# A nanobody against a Flavobacteriaceae heme NO-binding protein

The nanobody covers a patch of helices and connecting loops on a heme NO-binding domain-containing protein from Flavobacteriaceae. This surface mixes hydrophobic side chains with charged groups and accessible backbone. The binder's CDR2 loop lies across the helices, while CDR3 runs along the end of one helix and the loop that follows.

Target sequence: MKGFIFTNFLDFVEKSHGLEMVDDMISNTNLASGGVYSAFNSYDYNELVVLLTYFSKQTEIKDVVILEQFGRFVFPYLIGKHSYITKNYSKPLDFLAGIENHIHIEVKKIYNDADLPTFKVKNRTDNKLTLIYKSSRGLTYFAIGLIKESLNHFDVEGSVLIDDSYDKNEGVKLDIQLLT

Starting binder: DVQLVESGGGLVQPGGSLRLSCAASGFTFSKSVLGWFRQAPGKEREFIGAIFWGLGETYYADSEQGRFTISRDNSKNTLYLQMNSLRPEDTAVYYCAKKGGGRYSIVRPSSYAYWGQGTLVTVSS

The two are predicted to dock like this:
């Protein structure tokens, strides 16, 4: 997992809960990195799980809520660095359908060893999009946060729901519905 | 001095709606974690929800089930609680609170350093 995920998570915690919380997390989690991350280096995904679990326990905020809020926090940072990607889209569902074939390709040019999840378009209409999310990591709610904030970026309201009836061995089915 | 003043409480019929306001002063409103609590007669203060200062994220107690919405207006230094589908068991004194340093839980009253005087909401036919 690339270090910029960890630096953004610590920035998210600092912005929402202050620097004392960040110092407490680093001091009490015994991380192999020591809580020092470089954006372009790779680190163990388990360090994020440890940080998230500690933060969730201390705040008594559910981890899925934290992950979604973190995904929303990170989206402007990613877009702010790569606005040439989003300027090619006027509609959020076009942008989201392009994750695998455009956005991830551009991200890999910058972070050439990035381990990115896959997003396969299963179905699409003018106001609906179904994505199949697959990753070696359990970051579904982080992805939901990114998707929700992308809707805000295009000034559109919508819902993002997990289809619990979908075969979990085939991935996570995300149903995106725009409100008109 | 930090000041929090709730208003908008009153008598409302079951199924009705009510919007509470919390006027705030004496701190940087836009960079504070703010919460709503309530206290029914003979009970402890109960967490309703909180709003963060980042992207305006909110977190709600599971018991609220989407009936309540927290918002804020930074230009007016005012926190709001919109309550819909009110029930008799929602009868309580409602408090706004500002989180303090030293404790990290957002759901516990002990994490909140400053409190308003409360506003009474009565849900009765």

Residues are numbered sequentially along each chain, not by an antibody scheme. All structures and outcomes here are computed predictions, not laboratory measurements. Each round edits the working design, the best so far, and is compared with it.

## CDR2 and the neighboring CDR3 loop

Round 1. Binder Tyr59 rests against target Ile61 and Val65. What happens when Tyr59→Phe removes its hydroxyl?

Result: Predicted affinity falls sharply, and the binder cannot be placed reliably. The hydroxyl appears to matter, though the starting contacts do not show why.

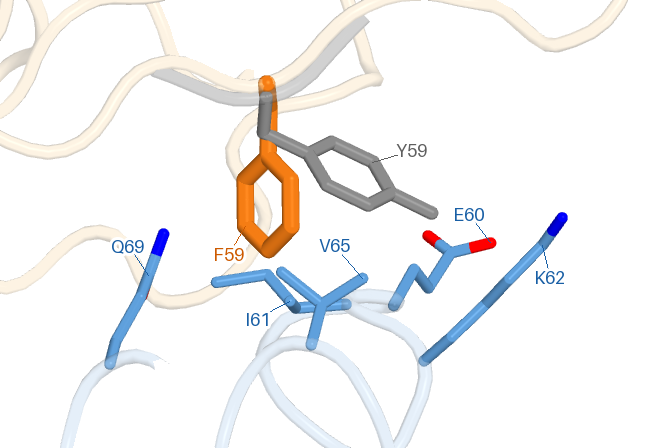
Tyr59→Phe laid onto the earlier pose, with the old side chain gray, the new one orange and target residues, including Ile61, Lys62 and Val65, blue. Only one of the repeated predictions is pictured each time, with dashes for its possible hydrogen bonds; the text counts only contacts that most of the models share.

Round 2. Binder Thr58 grazes target Gln69, while binder Tyr104 hydrogen-bonds to the target's Glu20 backbone and touches Met21, Asp24 and Gln58. How do Thr58→Asn and Tyr104→Gln fare together?

Result: The pair is predicted to be highly damaging, leaving no dependable pose. Lost aromatic packing is a plausible cause, but the edits cannot be judged separately.

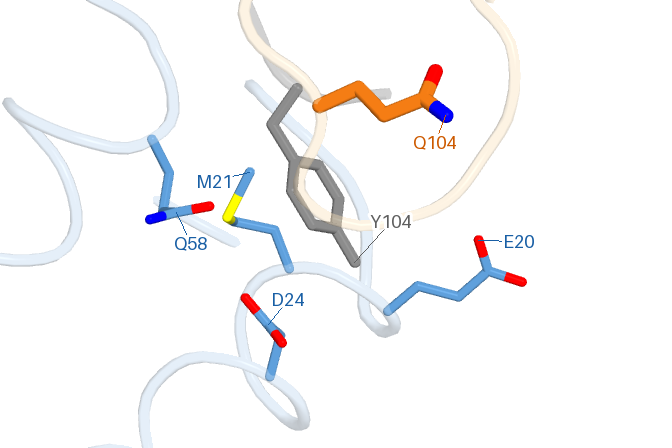
Tyr104→Gln beside target Glu20, Met21, Asp24 and Gln58.

Round 3. Binder Glu57 lies against target Gln69. What does Glu57→Phe do?

Result: It brings a large predicted gain and enters the working design. Phe57 still meets Gln69, while binder Leu55 takes over from Trp53 in touching target Ser16. A ring probably suits the nearby hydrophobic target residues Phe12 and Ile61 better than a carboxylate, which is costly to shield from water.

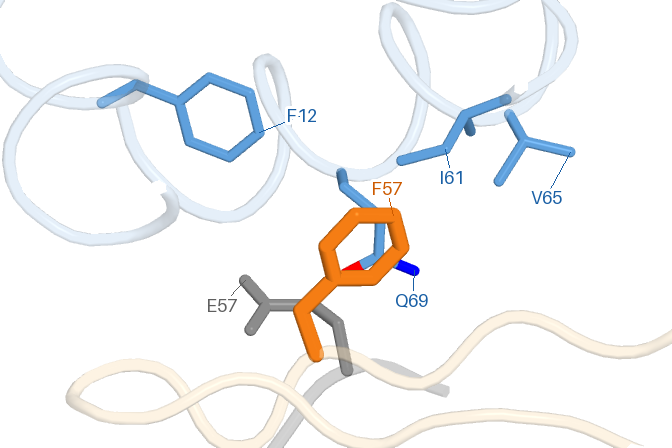
Glu57→Phe among target Phe12, Ile61, Val65 and Gln69.

Round 4. Binder Gly101, in CDR3, makes no consistent target contact. Does Gly101→Pro matter?

Result: The edit is predicted to be beneficial and is kept. Proline makes no consistent contact either, but the binder's Tyr104 backbone gains a hydrogen bond to target His17. Proline's restricted backbone may hold the loop in a useful shape.

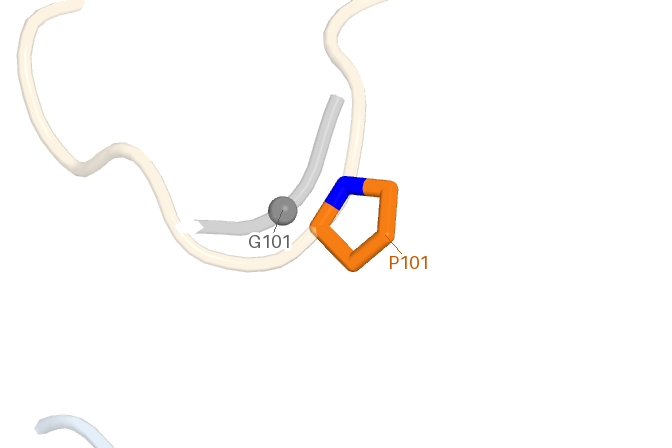
Gly101→Pro, with no target residue near enough to draw.

## Around the target's Thr59 to Lys62 stretch

Round 5. Binder Tyr59 now touches target Ile61, Lys62 and Val65 and hydrogen-bonds to the Lys62 backbone. Binder Ser105 pairs backbones with target Gln58 and hydrogen-bonds to Glu60. What follows from Tyr59→Lys with Ser105→Asn?

Result: A large predicted loss follows, with the binder's placement uncertain. Either edit could disrupt hydrogen bonding, and the new lysine might also repel target Lys62.

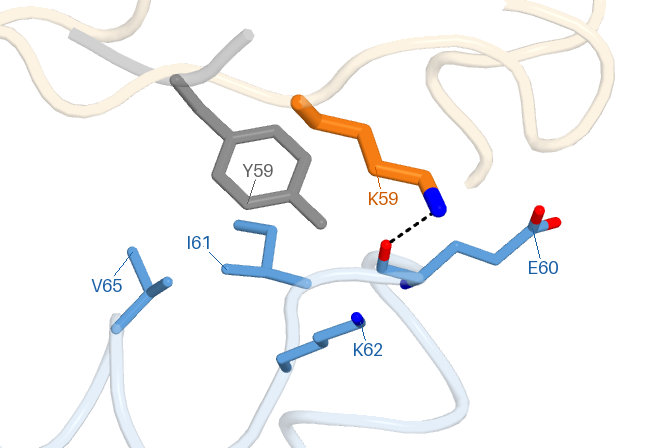
Tyr59→Lys near target Glu60, Ile61, Lys62 and Val65.

Round 6. Binder Ile106 shares a backbone hydrogen bond with target Thr59 and leans on Ile61, while binder Val107 touches target Glu60. What about Ile106→Tyr plus Val107→Arg?

Result: Together they are predicted to be strongly deleterious, and no convincing pose emerges. One or both larger side chains may prevent the close approach that backbone pairing needs.

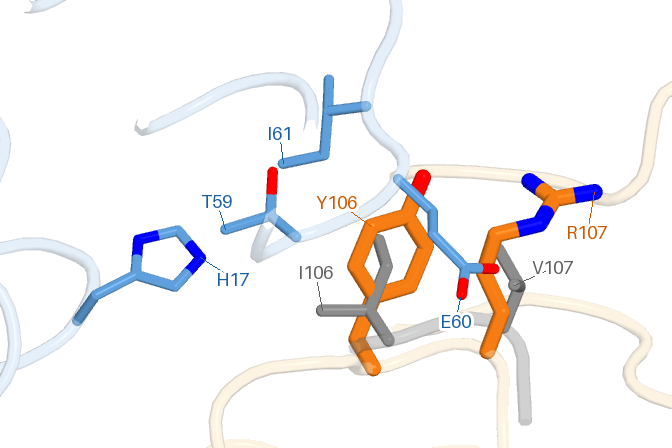
Ile106→Tyr and Val107→Arg with target His17, Thr59, Glu60 and Ile61.

Round 7. How does Ile106→Val fare, shortening the binder residue that meets target Thr59 and Ile61?

Result: It is predicted to be neutral, so Ile106 stays. Valine preserves both contacts, suggesting that a smaller branched side chain suffices. Elsewhere, binder Trp53 gains packing with target Lys15, Ser16 and Gly18, while binder Tyr104 loses its bond to His17.

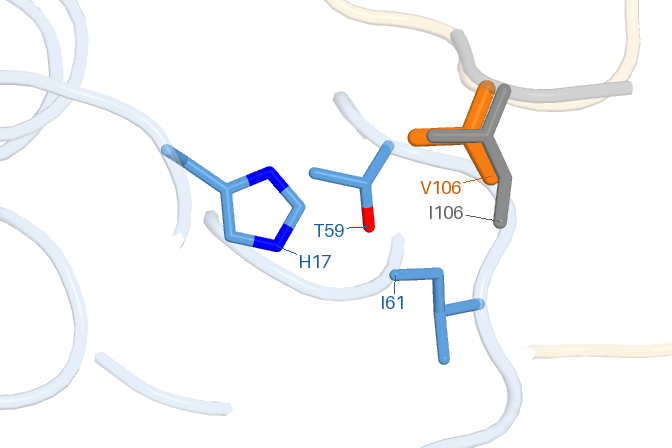
Ile106→Val beside target His17, Thr59 and Ile61.

## The target's Ser16, His17 and Ile61 surface

Round 8. Binder Phe52 sits against target Ser16, His17 and Ile61, and binder Lys99 just brushes His17. What comes of Phe52→Leu with Lys99→Leu?

Result: Predicted affinity rises, and both edits are carried forward. Leu52 retains Ser16 and Ile61 but leaves His17, which Leu99 still only brushes. Binder Trp53 gains packing with target Lys15 and Ser16, plus a backbone hydrogen bond with Ser16. A smaller residue 52 may let CDR2 settle closer, but neither edit can be credited alone.

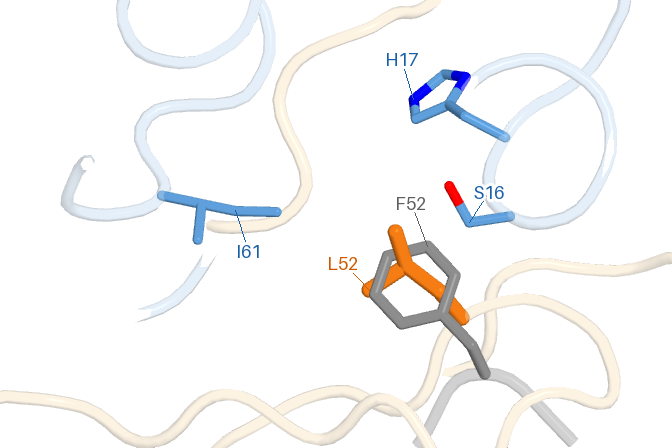
Phe52→Leu with target Ser16, His17 and Ile61.

Round 9. Binder Tyr59 lies over target Ile61, Lys62 and Val65, bonded to the Lys62 backbone. How does Tyr59→Phe fare in this working design?

Result: It is predicted to destabilize the complex greatly. Phe59 touches Ile61, Val65 and Gln69 but loses Lys62, and binder Leu52 and Phe57 both come off Ile61. The hydroxyl probably helps position CDR2 as a whole, which would also fit round 1.

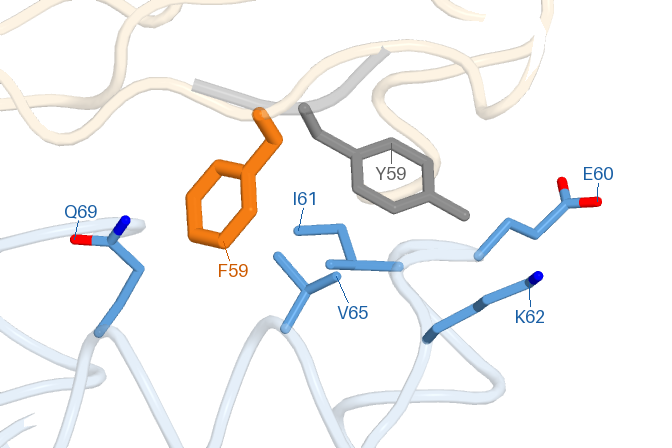
Tyr59→Phe near target Ile61, Lys62, Val65 and Gln69.

Round 10. Binder Val33, in CDR1, only skims target Ser16 and His17. What is the effect of Val33→Gly?

Result: Predicted affinity drops steeply. Gly33 has no lasting target contact, binder Leu52 loses target Ser16 and Ile61, and binder Trp53 loses Lys15. Valine may support CDR2 through its bulk or its stiffer backbone.

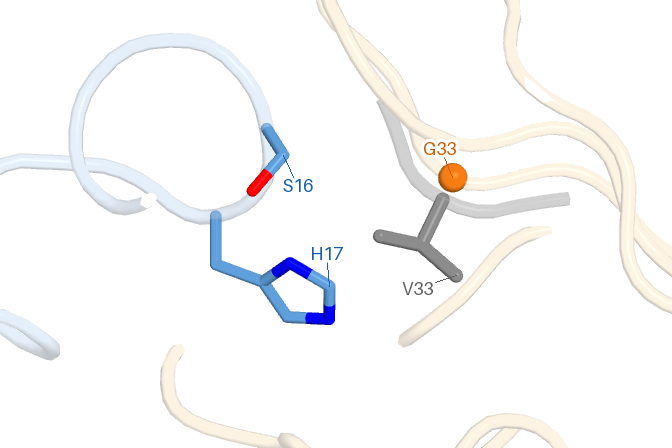
Val33→Gly beside target Ser16 and His17.

Round 11. Binder Leu99 lightly touches target His17. What does the bulkier Leu99→Phe bring?

Result: It brings a predicted loss. Phe99 packs against His17 and binder Phe57 gains target Val65, but binder Arg108 loses its packing with target Glu60. The ring may gain its contact by shifting CDR3.

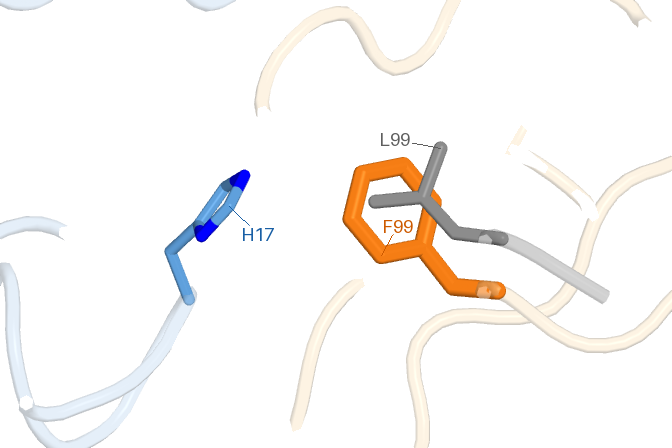
Leu99→Phe next to target His17.

## The target's Met21 helix and Gln58 to Val65 segment

Round 12. Binder Tyr104 spans target His17, Met21, Asp24 and Gln58, its backbone bonded to His17. What happens with Tyr104→Ile?

Result: The edit is predicted to be very damaging. Isoleucine touches Met21, Gln58 and Thr59 but loses His17 and Asp24. Binder Leu52 also leaves target Ile61, and binder Phe57 trades Ile66 for Val65. A short, branched side chain seems unable to cover the same ground as the ring.

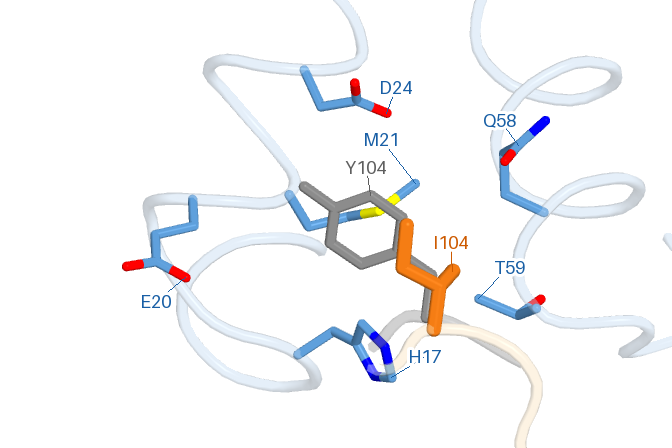
Tyr104→Ile among target His17, Met21, Asp24, Gln58 and Thr59.

Round 13. Binder Val33 grazes target Ser16 and His17, and binder Ser105 hydrogen-bonds to target Gln58 and Glu60. How do Val33→Leu and Ser105→Thr fare, each adding one carbon?

Result: The predicted loss is large, and the pose becomes unreliable. Either site may be short of room, but the pair does not reveal which.

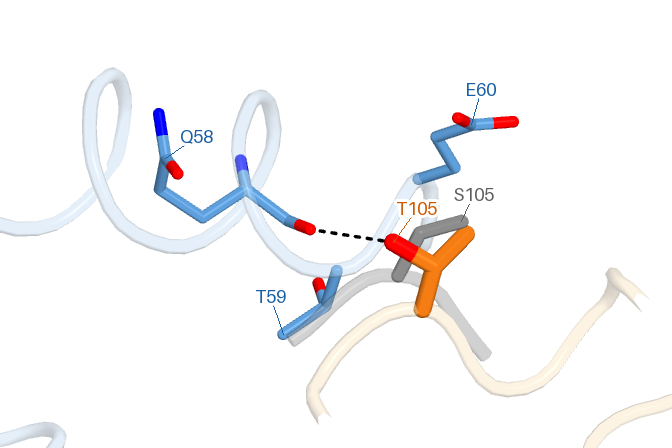
Ser105→Thr beside target Gln58, Thr59 and Glu60.

Round 14. Binder Tyr59 contacts target Ile61, Val65 and Lys62, including the Lys62 backbone. What does Tyr59→Arg do?

Result: Predicted affinity falls a long way, with no trustworthy placement. Arginine can donate hydrogen bonds, but a flexible positive side chain beside Lys62 is probably a poor substitute for a hydroxyl on a rigid ring.

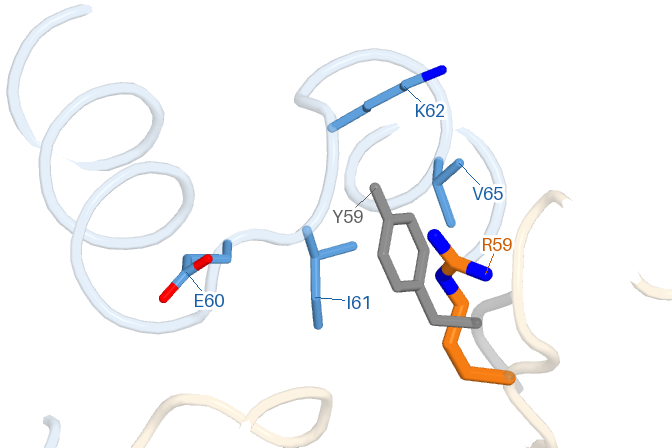
Tyr59→Arg near target Glu60, Ile61, Lys62 and Val65.

Round 15. Binder Ser105 nestles against target Glu60, bonding to it and to the Gln58 backbone. What about Ser105→Tyr?

Result: It is predicted to be severely deleterious, and the pose is unresolved. The ring likely crowds the paired backbones, consistent with the other variants that enlarge this residue.

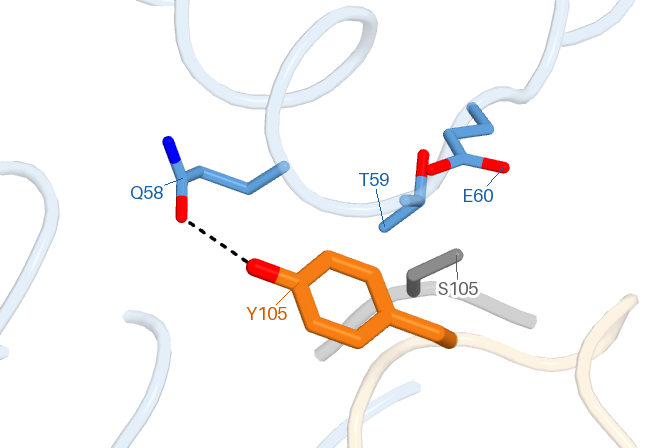
Ser105→Tyr with target Gln58, Thr59 and Glu60.

Round 16. Binder Ile106 pairs backbones with target Thr59 and rests on Ile61. How does the polar edit Ile106→Ser fare?

Result: It is predicted to destabilize the complex heavily. Serine only grazes Thr59, losing the hydrogen bond and Ile61. Binder Leu52 and Phe57 also lose Ile61, and Phe57 leaves Ile66. Hydrophobic packing here seems to hold the backbone in place.

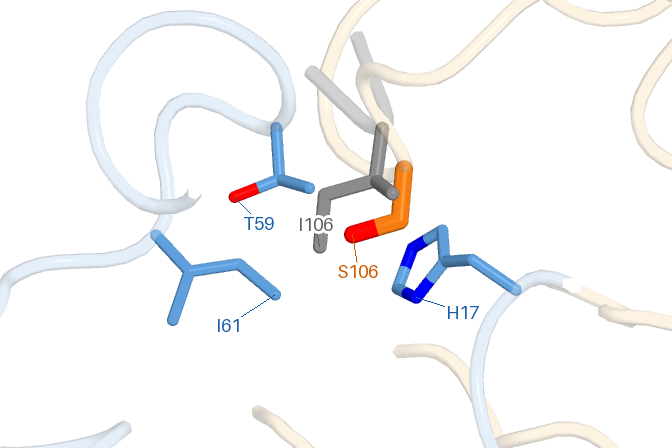
Ile106→Ser beside target His17, Thr59 and Ile61.

## The whole interface

The best design is that of round 8, carrying Phe52→Leu, Glu57→Phe, Lys99→Leu and Gly101→Pro. It shows a large predicted gain over the start, with a confidently modelled interface.

Final binder: DVQLVESGGGLVQPGGSLRLSCAASGFTFSKSVLGWFRQAPGKEREFIGAILWGLGFTYYADSEQGRFTISRDNSKNTLYLQMNSLRPEDTAVYYCAKLGPGRYSIVRPSSYAYWGQGTLVTVSS

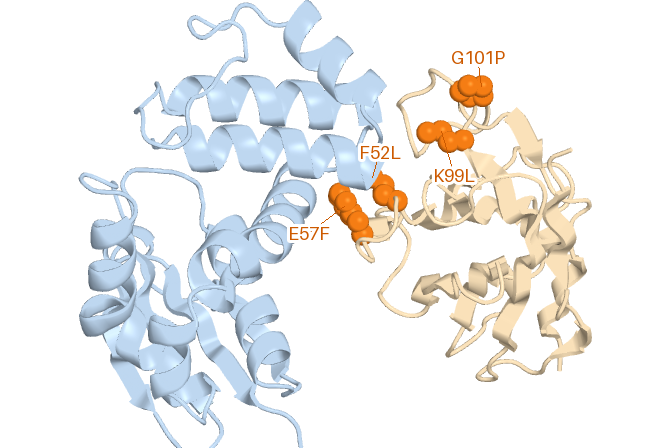
The final complex, with the target pale blue, the binder pale orange and side chains that differ from the start as orange spheres.

What does this target want from a binder? The predictions favor hydrophobic packing around target Ile61, supplied by binder Leu52, Phe57, Tyr59 and Ile106. Position 57 favors phenylalanine over glutamate, its ring also reaching target Phe12, Ile66 and Gln69 in the final design. Position 59 favors tyrosine, hydroxyl included, and position 106 accepts isoleucine or valine.

Along CDR3, they favor tyrosine at 104 and a small serine at 105, with the backbones of 105 and 106 bonded to target Gln58 and Thr59. Val33 and Pro101 appear to help indirectly, while leucines at 52 and 99 are favored as a pair. Binder Trp53 against target Lys15 to Gly18, and salt bridges from binder Asp62 and Arg108 to target Lys62 and Glu60 respectively, belong to the modelled interface but are never edited.

The predictions argue against replacing Tyr59 or Tyr104, enlarging Ser105, or placing serine at 106, phenylalanine at 99 or glycine at 33.